# Designing a nanobody against phosphoribosyl-ATP pyrophosphatase

The target was phosphoribosyl-ATP pyrophosphatase from a Planctomycetales bacterium.

Target sequence: MNESLQVLRRLANVIDQRYRQRPPDSYTTLLFNSGPENIVAKFSEEAAELVEAAREEKGPQGAGRAERVRDEAADVLFHLLVLLRDAQVPLDDVCQELVRREGQSGLTPPPPSDPS

Starting nanobody, numbered sequentially along the chain: QVQLVESGGGSAQPGGSLRLSCAVSGSLSRNTLLGWFRQAPGKQRELVARILADGSATNYADSVKGRFTISRDNGWNTVYLQSNSLKPEDSAVYYCNVNRDYNVLSPSGNYWGQGTQVTVSS

In silico complex, binder last:
């Protein structure tokens, strides 16, 4: 298992804590208090920045573009998690939808159910 | 590696105005949180005002709402606090603050200036 992928779960948990507690000095609190239209606008802005960075990879501009795409992608992931929390959609639900789609493609048989 | 330099503090009469400035050096993103805090003798440091570096959101302490305005200058990474209708209870050391910890998992993003004294005579 890739340990770096677990950071998304930790981030979603911290964002949930910020949603519930609304500490006054937190950026996330500013976003949640500003309302869903601003949260959507911030996500659109970050997505546009990522698209712009990705398009720059076609030029000869060298070593910095991969790092910019990485940084903008991290911003997109963060703001996606904020948007999901505001909409009351857990990250795990999104992941389970992707799992459901994988099973429907027929690429892999469904795993046996594990009794709990 | 963010450096903060406050200016504009000093003495004022009740009902007067002061404009505090904070020059911010270092690499900032549009999602960096800028702000002003203050601390009077014997009291805890308290938030005065916050602004997102891209200017899209602000927040004020109830005690200053309607009297103080936070703003910023895109060109020079400067944050301002326009402090109007000053009262003796506004007397404090005012600190500029930058918080780059919006991802919450970043190593550290909380930077403070040295403070500037505001004194409102009674």
């Amino acid at each position: 298992m890739n340990e770096s992928l677990q950071v998304l779960r930790r981030l979603a948990n911290v964002i949930d804590q910020r949603y519930r507690q609304r500490p006054p000095d937190s950026y996330t609190t500013l976003l949640f208090n500003s309302g869903p239209e601003n949260i959507v606008a911030k996500f659109s802005e970050e997505a546009a920045e990522l698209v712009e960075a990705a398009r720059e990879e076609k030029g000869p501009q060298g070593a910095g573009r991969a790092e910019r795409v990485r940084d903008e992608a991290a911003d997109v992931l963060f703001h996606l998690l904020v948007l999901l929390r505001d909409a009351q959609v857990p990250l795990d639900d999104v992941c389970q939808e992707l799992v459901r789609r994988e099973g429907q493609s027929g690429l892999t048989p469904p795993p046996p159910s594990d009794p709990s | 590696q963010v450096q903060l330099v406050e200016s504009g503090g000093g003495s004022a009469q009740p009902g007067g105005s002061l404009r505090l400035s904070c020059a911010v050096s270092g690499s900032l993103s549009r999602n960096t949180l800028l702000g002003w805090f203050r601390q009077a003798p014997g009291k805890q440091r308290e938030l005065v005002a916050r602004i997102l570096a891209d200017g899209s959101a602000t927040n004020y302490a109830d005690s200053v709402k309607g009297r103080f305005t936070i703003s910023r200058d895109n060109g020079w990474n400067t944050v301002y606090l326009q402090s109007n209708s000053l009262k003796p209870e506004d007397s404090a050391v005012y600190y500029c603050n930058v918080n780059r910890d919006y991802n919450v998992l970043s190593p550290s993003g909380n930077y403070w200036g040295q403070g500037t004294q505001v004194t409102v005579s009674s």

All structures and rankings here were computed predictions, and none was measured.

## The nanobody's CDR loops

Candidate 1 swapped N to E at position 59, in CDR2, and ranked about level with the starting design, which remained the reference. The starting nanobody could not be placed reliably on the target. In the candidate, the new glutamate only grazed target L30, a hydrocarbon side chain that offered its charge no partner.

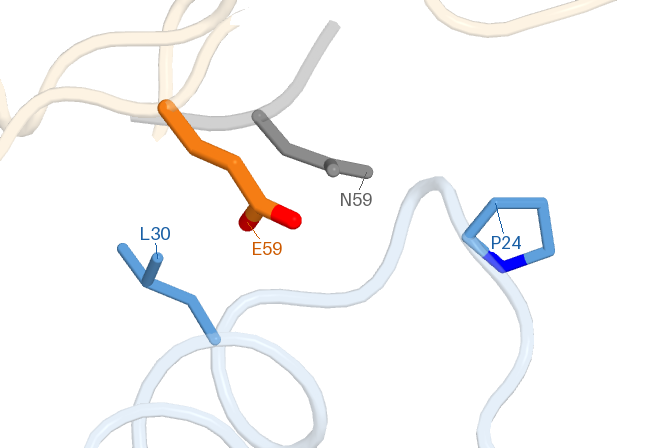
N to E at position 59, near target P24 and L30, with the old side chain gray, the new one orange and target residues blue. Dashes in these pictures mark polar contacts in a single prediction; only those that persist from model to model count as bonds in the text.

Candidate 2 combined R to F at position 30, in CDR1, with L to T at position 105, in CDR3, and ranked lower. One swap removed a positive charge and the other shrank a hydrophobic side chain. The binding position stayed uncertain, so no contact could explain the drop.

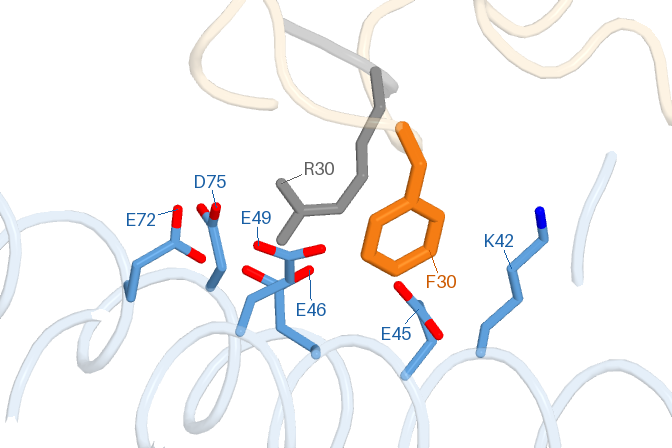
R to F at position 30, with target K42, E45, E46, E49, E72 and D75.

With L to F at position 52, in CDR2, and Y to F at position 102, in CDR3, candidate 3 also fell below the reference. It added a ring at one site and removed a hydroxyl at the other, but again gave no dependable complex to interpret.

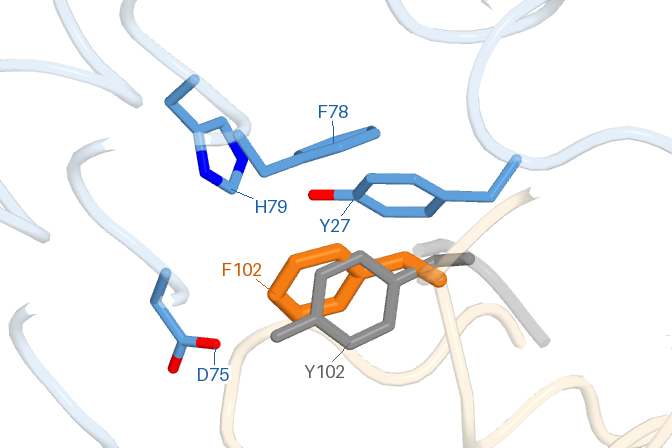
Y to F at position 102, with target Y27, D75, F78 and H79.

Candidate 4 carried L to Y at position 33, in CDR1, and V to W at position 104, in CDR3. It ranked lower. Both side chains became large and aromatic, and the nanobody's placement remained unresolved.

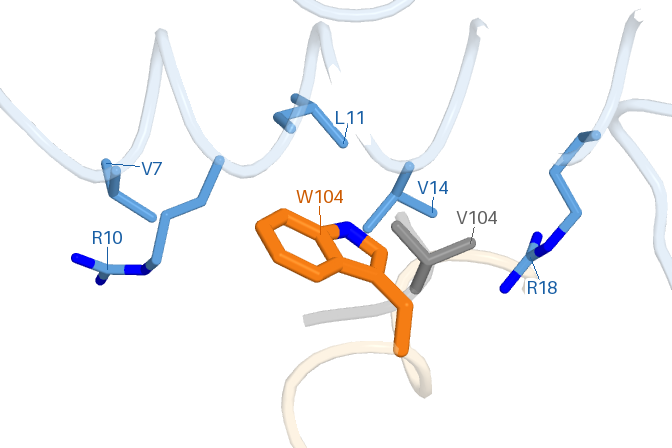
V to W at position 104, with target V7, R10, L11, V14 and R18.

## The surface around target Y27 and L30

Candidate 5 swapped L to M at position 33 and S to P at position 108, in CDR3. It ranked higher and became the reference. The model now placed the nanobody with M33 resting against target S26 and Y27, where a flexible, unbranched side chain could plausibly follow the aromatic surface. P108 made no consistent contact, though proline may have helped by restricting the loop's shape. The gain belonged to the pair.

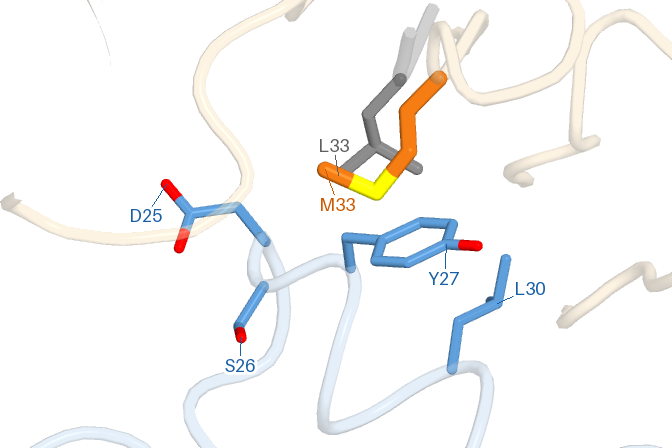
L to M at position 33, with target D25, S26, Y27 and L30.

A single swap, A to I at position 57 in CDR2, put candidate 6 above the reference, and it was carried forward. Alanine had lain against target L30, while isoleucine reached both L30 and S34, probably burying more of that helix. Binder R50 also gained contact with target L30 and a hydrogen bond to the backbone of target P24. The improvement came despite binder R30 moving near the similarly charged target K42.

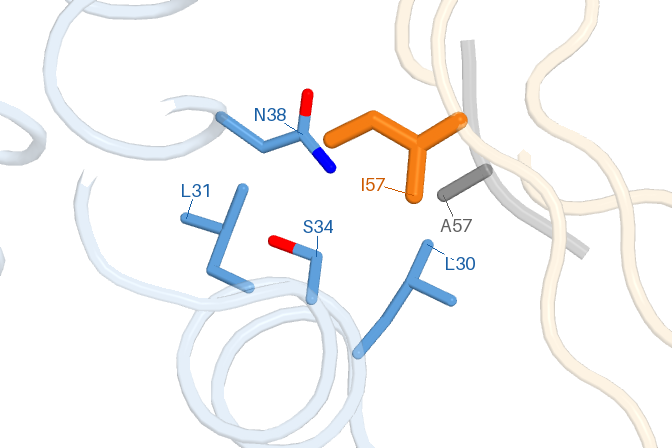
A to I at position 57, with target L30, L31, S34 and N38.

## The acidic patch and neighboring helices

Candidate 7 paired R to S at position 30 with V to L at position 104, and ranked lower. Binder R30 had formed salt bridges with target E46, E72 and D75 and leaned against E49. Serine merely brushed E49. Meanwhile, leucine extended position 104's contact from target V14 to L11, R18 and F78 as well, and binder Y102 met target D75. The lost charge pairing may have outweighed this extra packing.

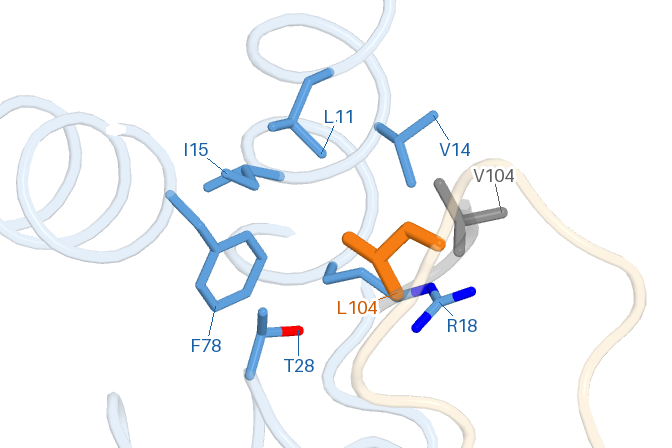
V to L at position 104, with target L11, V14, I15, R18, T28 and F78.

R to Y at position 30, together with S to H at position 56 in CDR2, left candidate 8 ranked far lower. The complex could no longer be modelled reliably. Tyrosine could not supply arginine's salt bridges, and histidine added bulk where serine had lightly touched target K42 and E45. Either could have contributed.

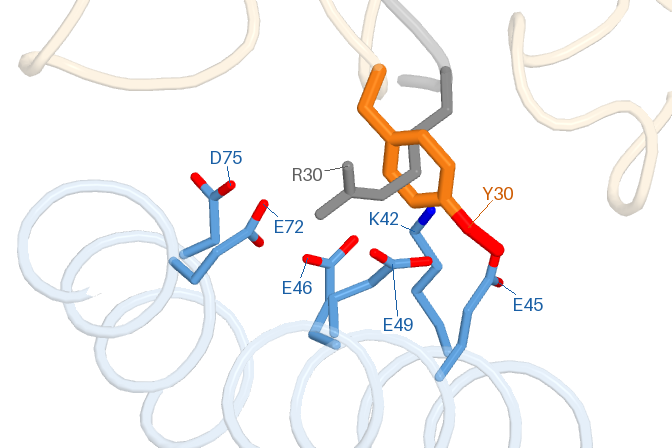
R to Y at position 30, with target K42, E45, E46, E49, E72 and D75.

Candidate 9 swapped R to K at position 30 and L to P at position 105. It too ranked below the reference. Lysine kept the charge but paired with target E45, E46 and E49, giving up E72 and D75. Arginine's broad guanidinium group may have spanned this patch better. Proline traded leucine's faint contact with target V7 and L11 for faint contact with V14 and R18, and binder V104 lost its hold on target V14, so CDR3 offered a second explanation.

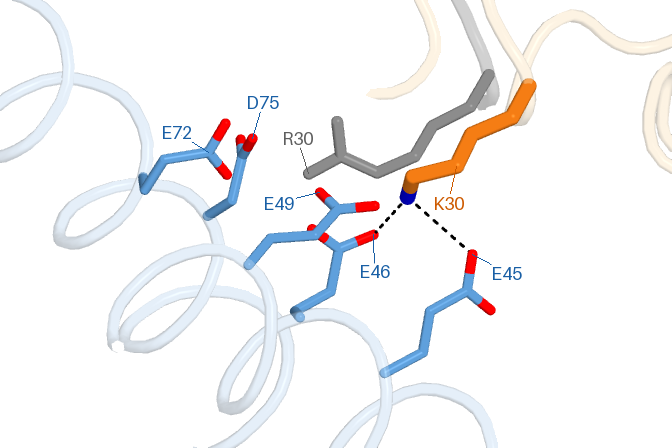
R to K at position 30, with target E45, E46, E49, E72 and D75.

Candidate 10, with L to M at position 52 and Y to R at position 102, ranked far lower. In the reference, binder L52 had covered target Y27 and L30, and binder Y102 had also rested on Y27. The candidate had no trustworthy placement. Changing both neighbors of that ring, one of them to a charged residue, may have disrupted the packing around it.

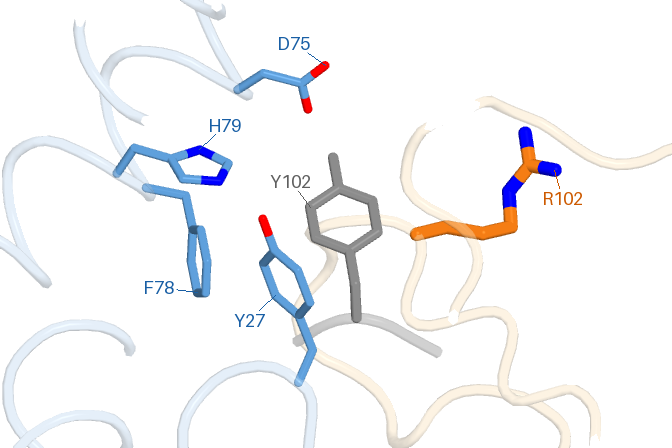
Y to R at position 102, laid onto the earlier design's pose, with target Y27, D75, F78 and H79.

## The CDR3 surface facing target L11 and V14

Candidate 11 made two CDR3 swaps, L to F at position 105 and G to E at position 109. It ranked higher, and both entered the reference. Where leucine had skimmed target V7 and L11, phenylalanine lay against V7, R10, L11 and V14, a largely hydrophobic helix face suited to a broad ring. Binder D101 gained contact with target Y27 and a hydrogen bond to its backbone, while binder Y102 left it. Binder P108 now met target D25. Position 109 had no lasting contact before or after, making F105 the likelier contributor, although it was not tested alone.

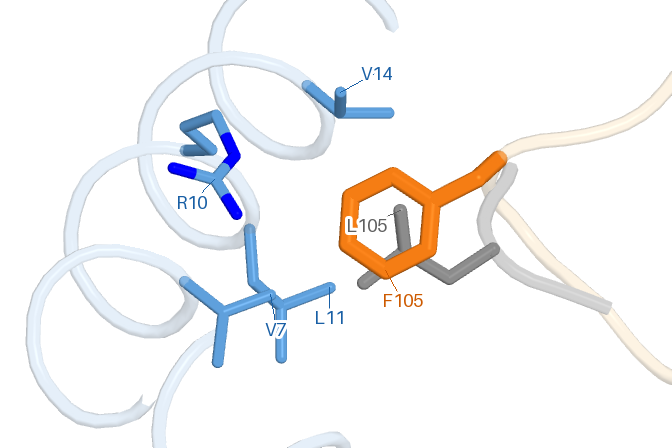
L to F at position 105, with target V7, R10, L11 and V14.

Candidate 12 combined N to E at position 59 with V to P at position 104, ranked higher, and replaced the reference. Proline kept valine's contact with target F78 and its backbone hydrogen bond to target R18, and added contact with L11. Its compact ring may also have steadied the loop. E59 sat more closely against target L30 than asparagine had, while binder R50 lost that contact. The glutamate swap had been neutral in candidate 1, but that background was too different to settle which swap mattered here.

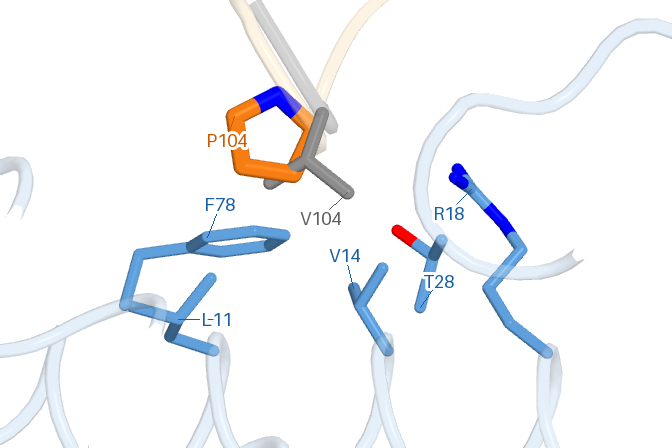
V to P at position 104, with target L11, V14, R18, T28 and F78.

## CDR2 and the edges of the interface

R to Q at position 50, in CDR2, and S to A at position 106, in CDR3, gave candidate 13 a lower rank. Glutamine preserved the hydrogen bond to the backbone of target P24, and neither residue at 106 engaged the target consistently. Binder S56 and E59 gained hydrogen bonds to target K42 and N33, respectively, and binder N99 met target D25. However, binder N31 lost its hydrogen bond to target Y27. These mixed changes did not clearly explain the result.

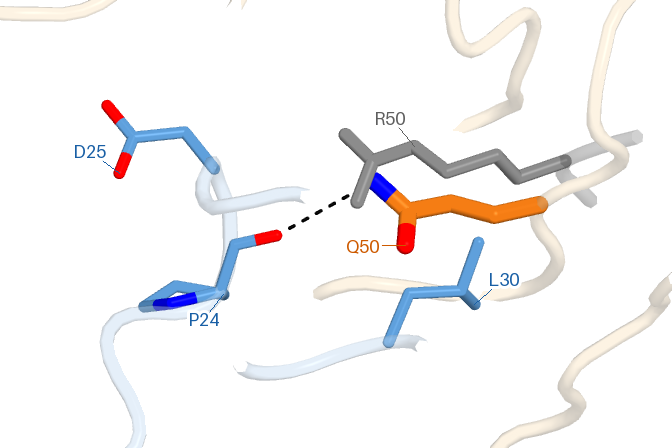
R to Q at position 50, with target P24, D25 and L30.

Candidate 14 swapped L to F at position 52 and S to A at position 56, and ranked far below the reference. Leucine had fitted against target Y27, L30 and K42. Phenylalanine kept Y27 and L30 but exchanged K42 for L31, while alanine lost serine's light touch on target K42 and E45. The rigid ring may have been too bulky here, though the missing hydroxyl could also have mattered.

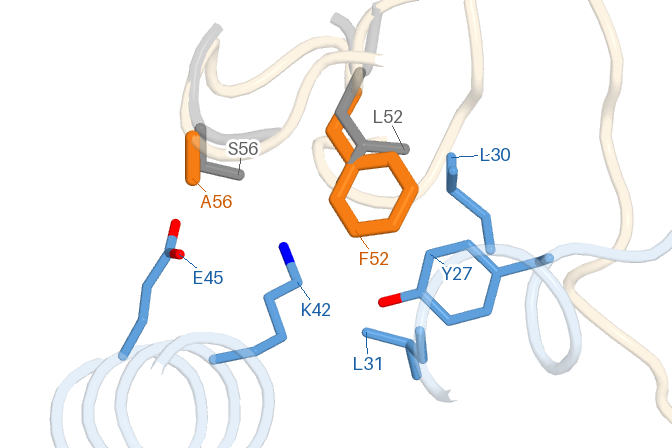
L to F at position 52 and S to A at position 56, with target Y27, L30, L31, K42 and E45.

Candidate 15 joined L to F at position 52 with D to N at position 101, in CDR3. Its rank was also far lower. Phenylalanine kept leucine's partners and added target L31, but N101 lost aspartate's packing and backbone hydrogen bond with target Y27. Binder N31 also lost its hydrogen bond to target E46. Every candidate containing F52 had ranked lower, which suggested a poor fit, but each had carried a second swap.

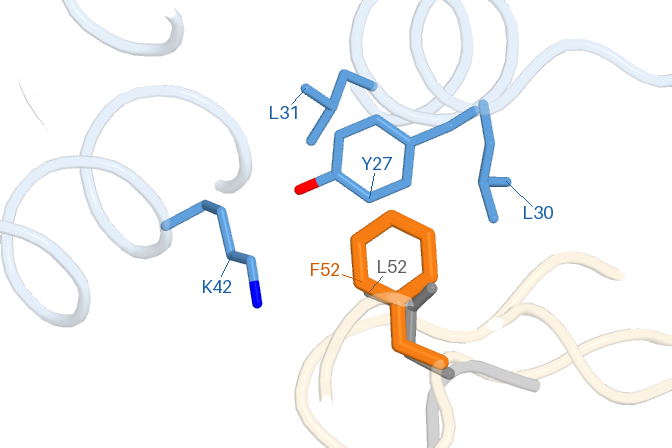
L to F at position 52, with target Y27, L30, L31 and K42.

Candidate 16 tested R to Q at position 50 alone and ranked lower. This time glutamine lost the backbone hydrogen bond to target P24 and only brushed P24 and L30. The new contacts of binder S56, E59 and N99 seen in candidate 13 returned. Since that candidate had fallen with the P24 bond intact, the bond alone could not explain the preference for arginine. Its length or its charge near target D25 may have counted.

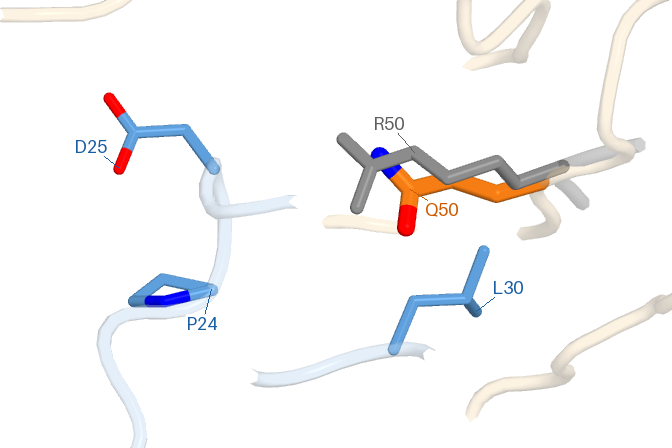
R to Q at position 50, with target P24, D25 and L30.

With only S to A at position 106, candidate 17 ranked about the same as the reference, which was retained. Neither side chain made a persistent contact with the target. The hydroxyl seemed dispensable, pointing to position 50 as the source of candidate 13's decline.

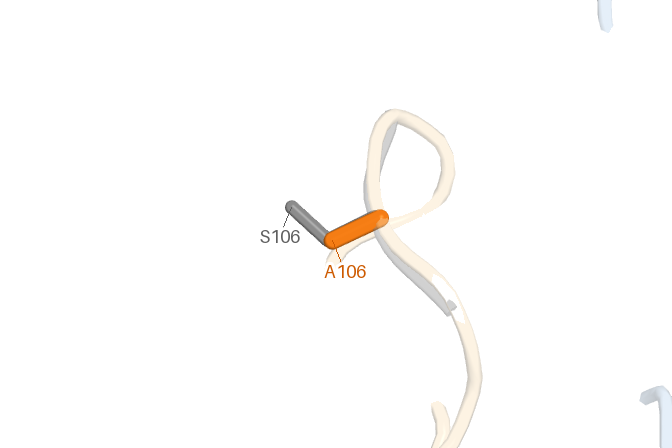
S to A at position 106, with no target residue close enough to be drawn.

Candidate 18 swapped I to S at position 57 and ranked lower. Isoleucine had lain firmly along target L30, S34 and N38, whereas serine only grazed them, and binder E59 lost its contact with target L30. Together with candidate 6, this suggested that the site favored a substantial hydrophobic side chain over a small one.

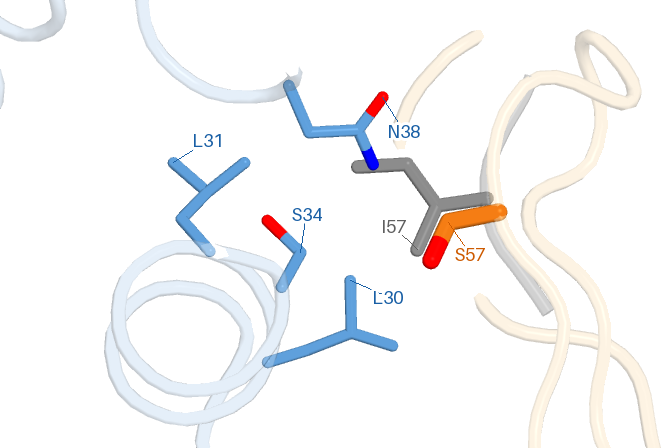
I to S at position 57, with target L30, L31, S34 and N38.

## The whole interface

Candidate 12 was the best design overall. It ranked far higher than the start and had a confidently predicted interface. It differed from the starting nanobody by M33, I57, E59, P104, F105, P108 and E109.

Final sequence: QVQLVESGGGSAQPGGSLRLSCAVSGSLSRNTMLGWFRQAPGKQRELVARILADGSITEYADSVKGRFTISRDNGWNTVYLQSNSLKPEDSAVYYCNVNRDYNPFSPPENYWGQGTQVTVSS

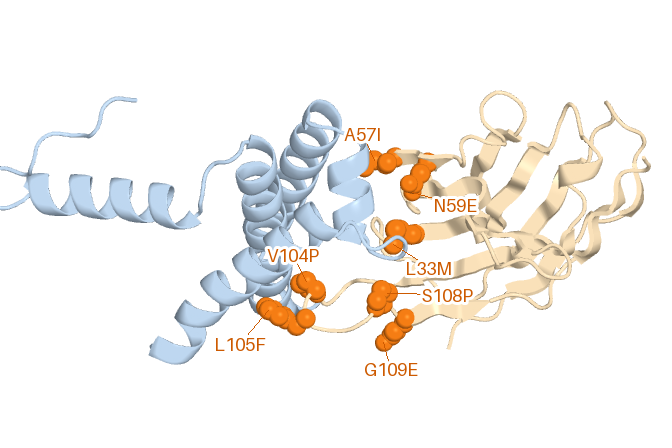
The final complex, with the target pale blue, the binder pale orange and side chains that differ from the start shown as orange spheres.

The predictions favored a positive charge facing the target's acidic patch. Binder R30 formed salt bridges with target E46, E49, E72 and D75, and every candidate that replaced it ranked lower, even with lysine, though always alongside another swap. Nearby, binder N31 hydrogen-bonded to target Y27, K42 and E46, and binder D54 paired with K42 despite lying near the negative E45.

Around target Y27 and L30, the models favored nonaromatic hydrophobic side chains at binder M33, L52 and I57, with the clearest evidence at 57. Polar residues bordered this core, as binder R50, N99 and D101 hydrogen-bonded to the backbones of target P24, D25 and Y27, respectively. In CDR3, the favored combination was a compact P104 against target L11 and F78 and an aromatic F105 along target V7, R10, L11 and V14.

The predictions argued most directly against a small residue at binder position 57 and glutamine at 50. Paired swaps also cautioned against replacing R30, putting phenylalanine at 52 or disturbing D101, even when the candidate gained contacts elsewhere.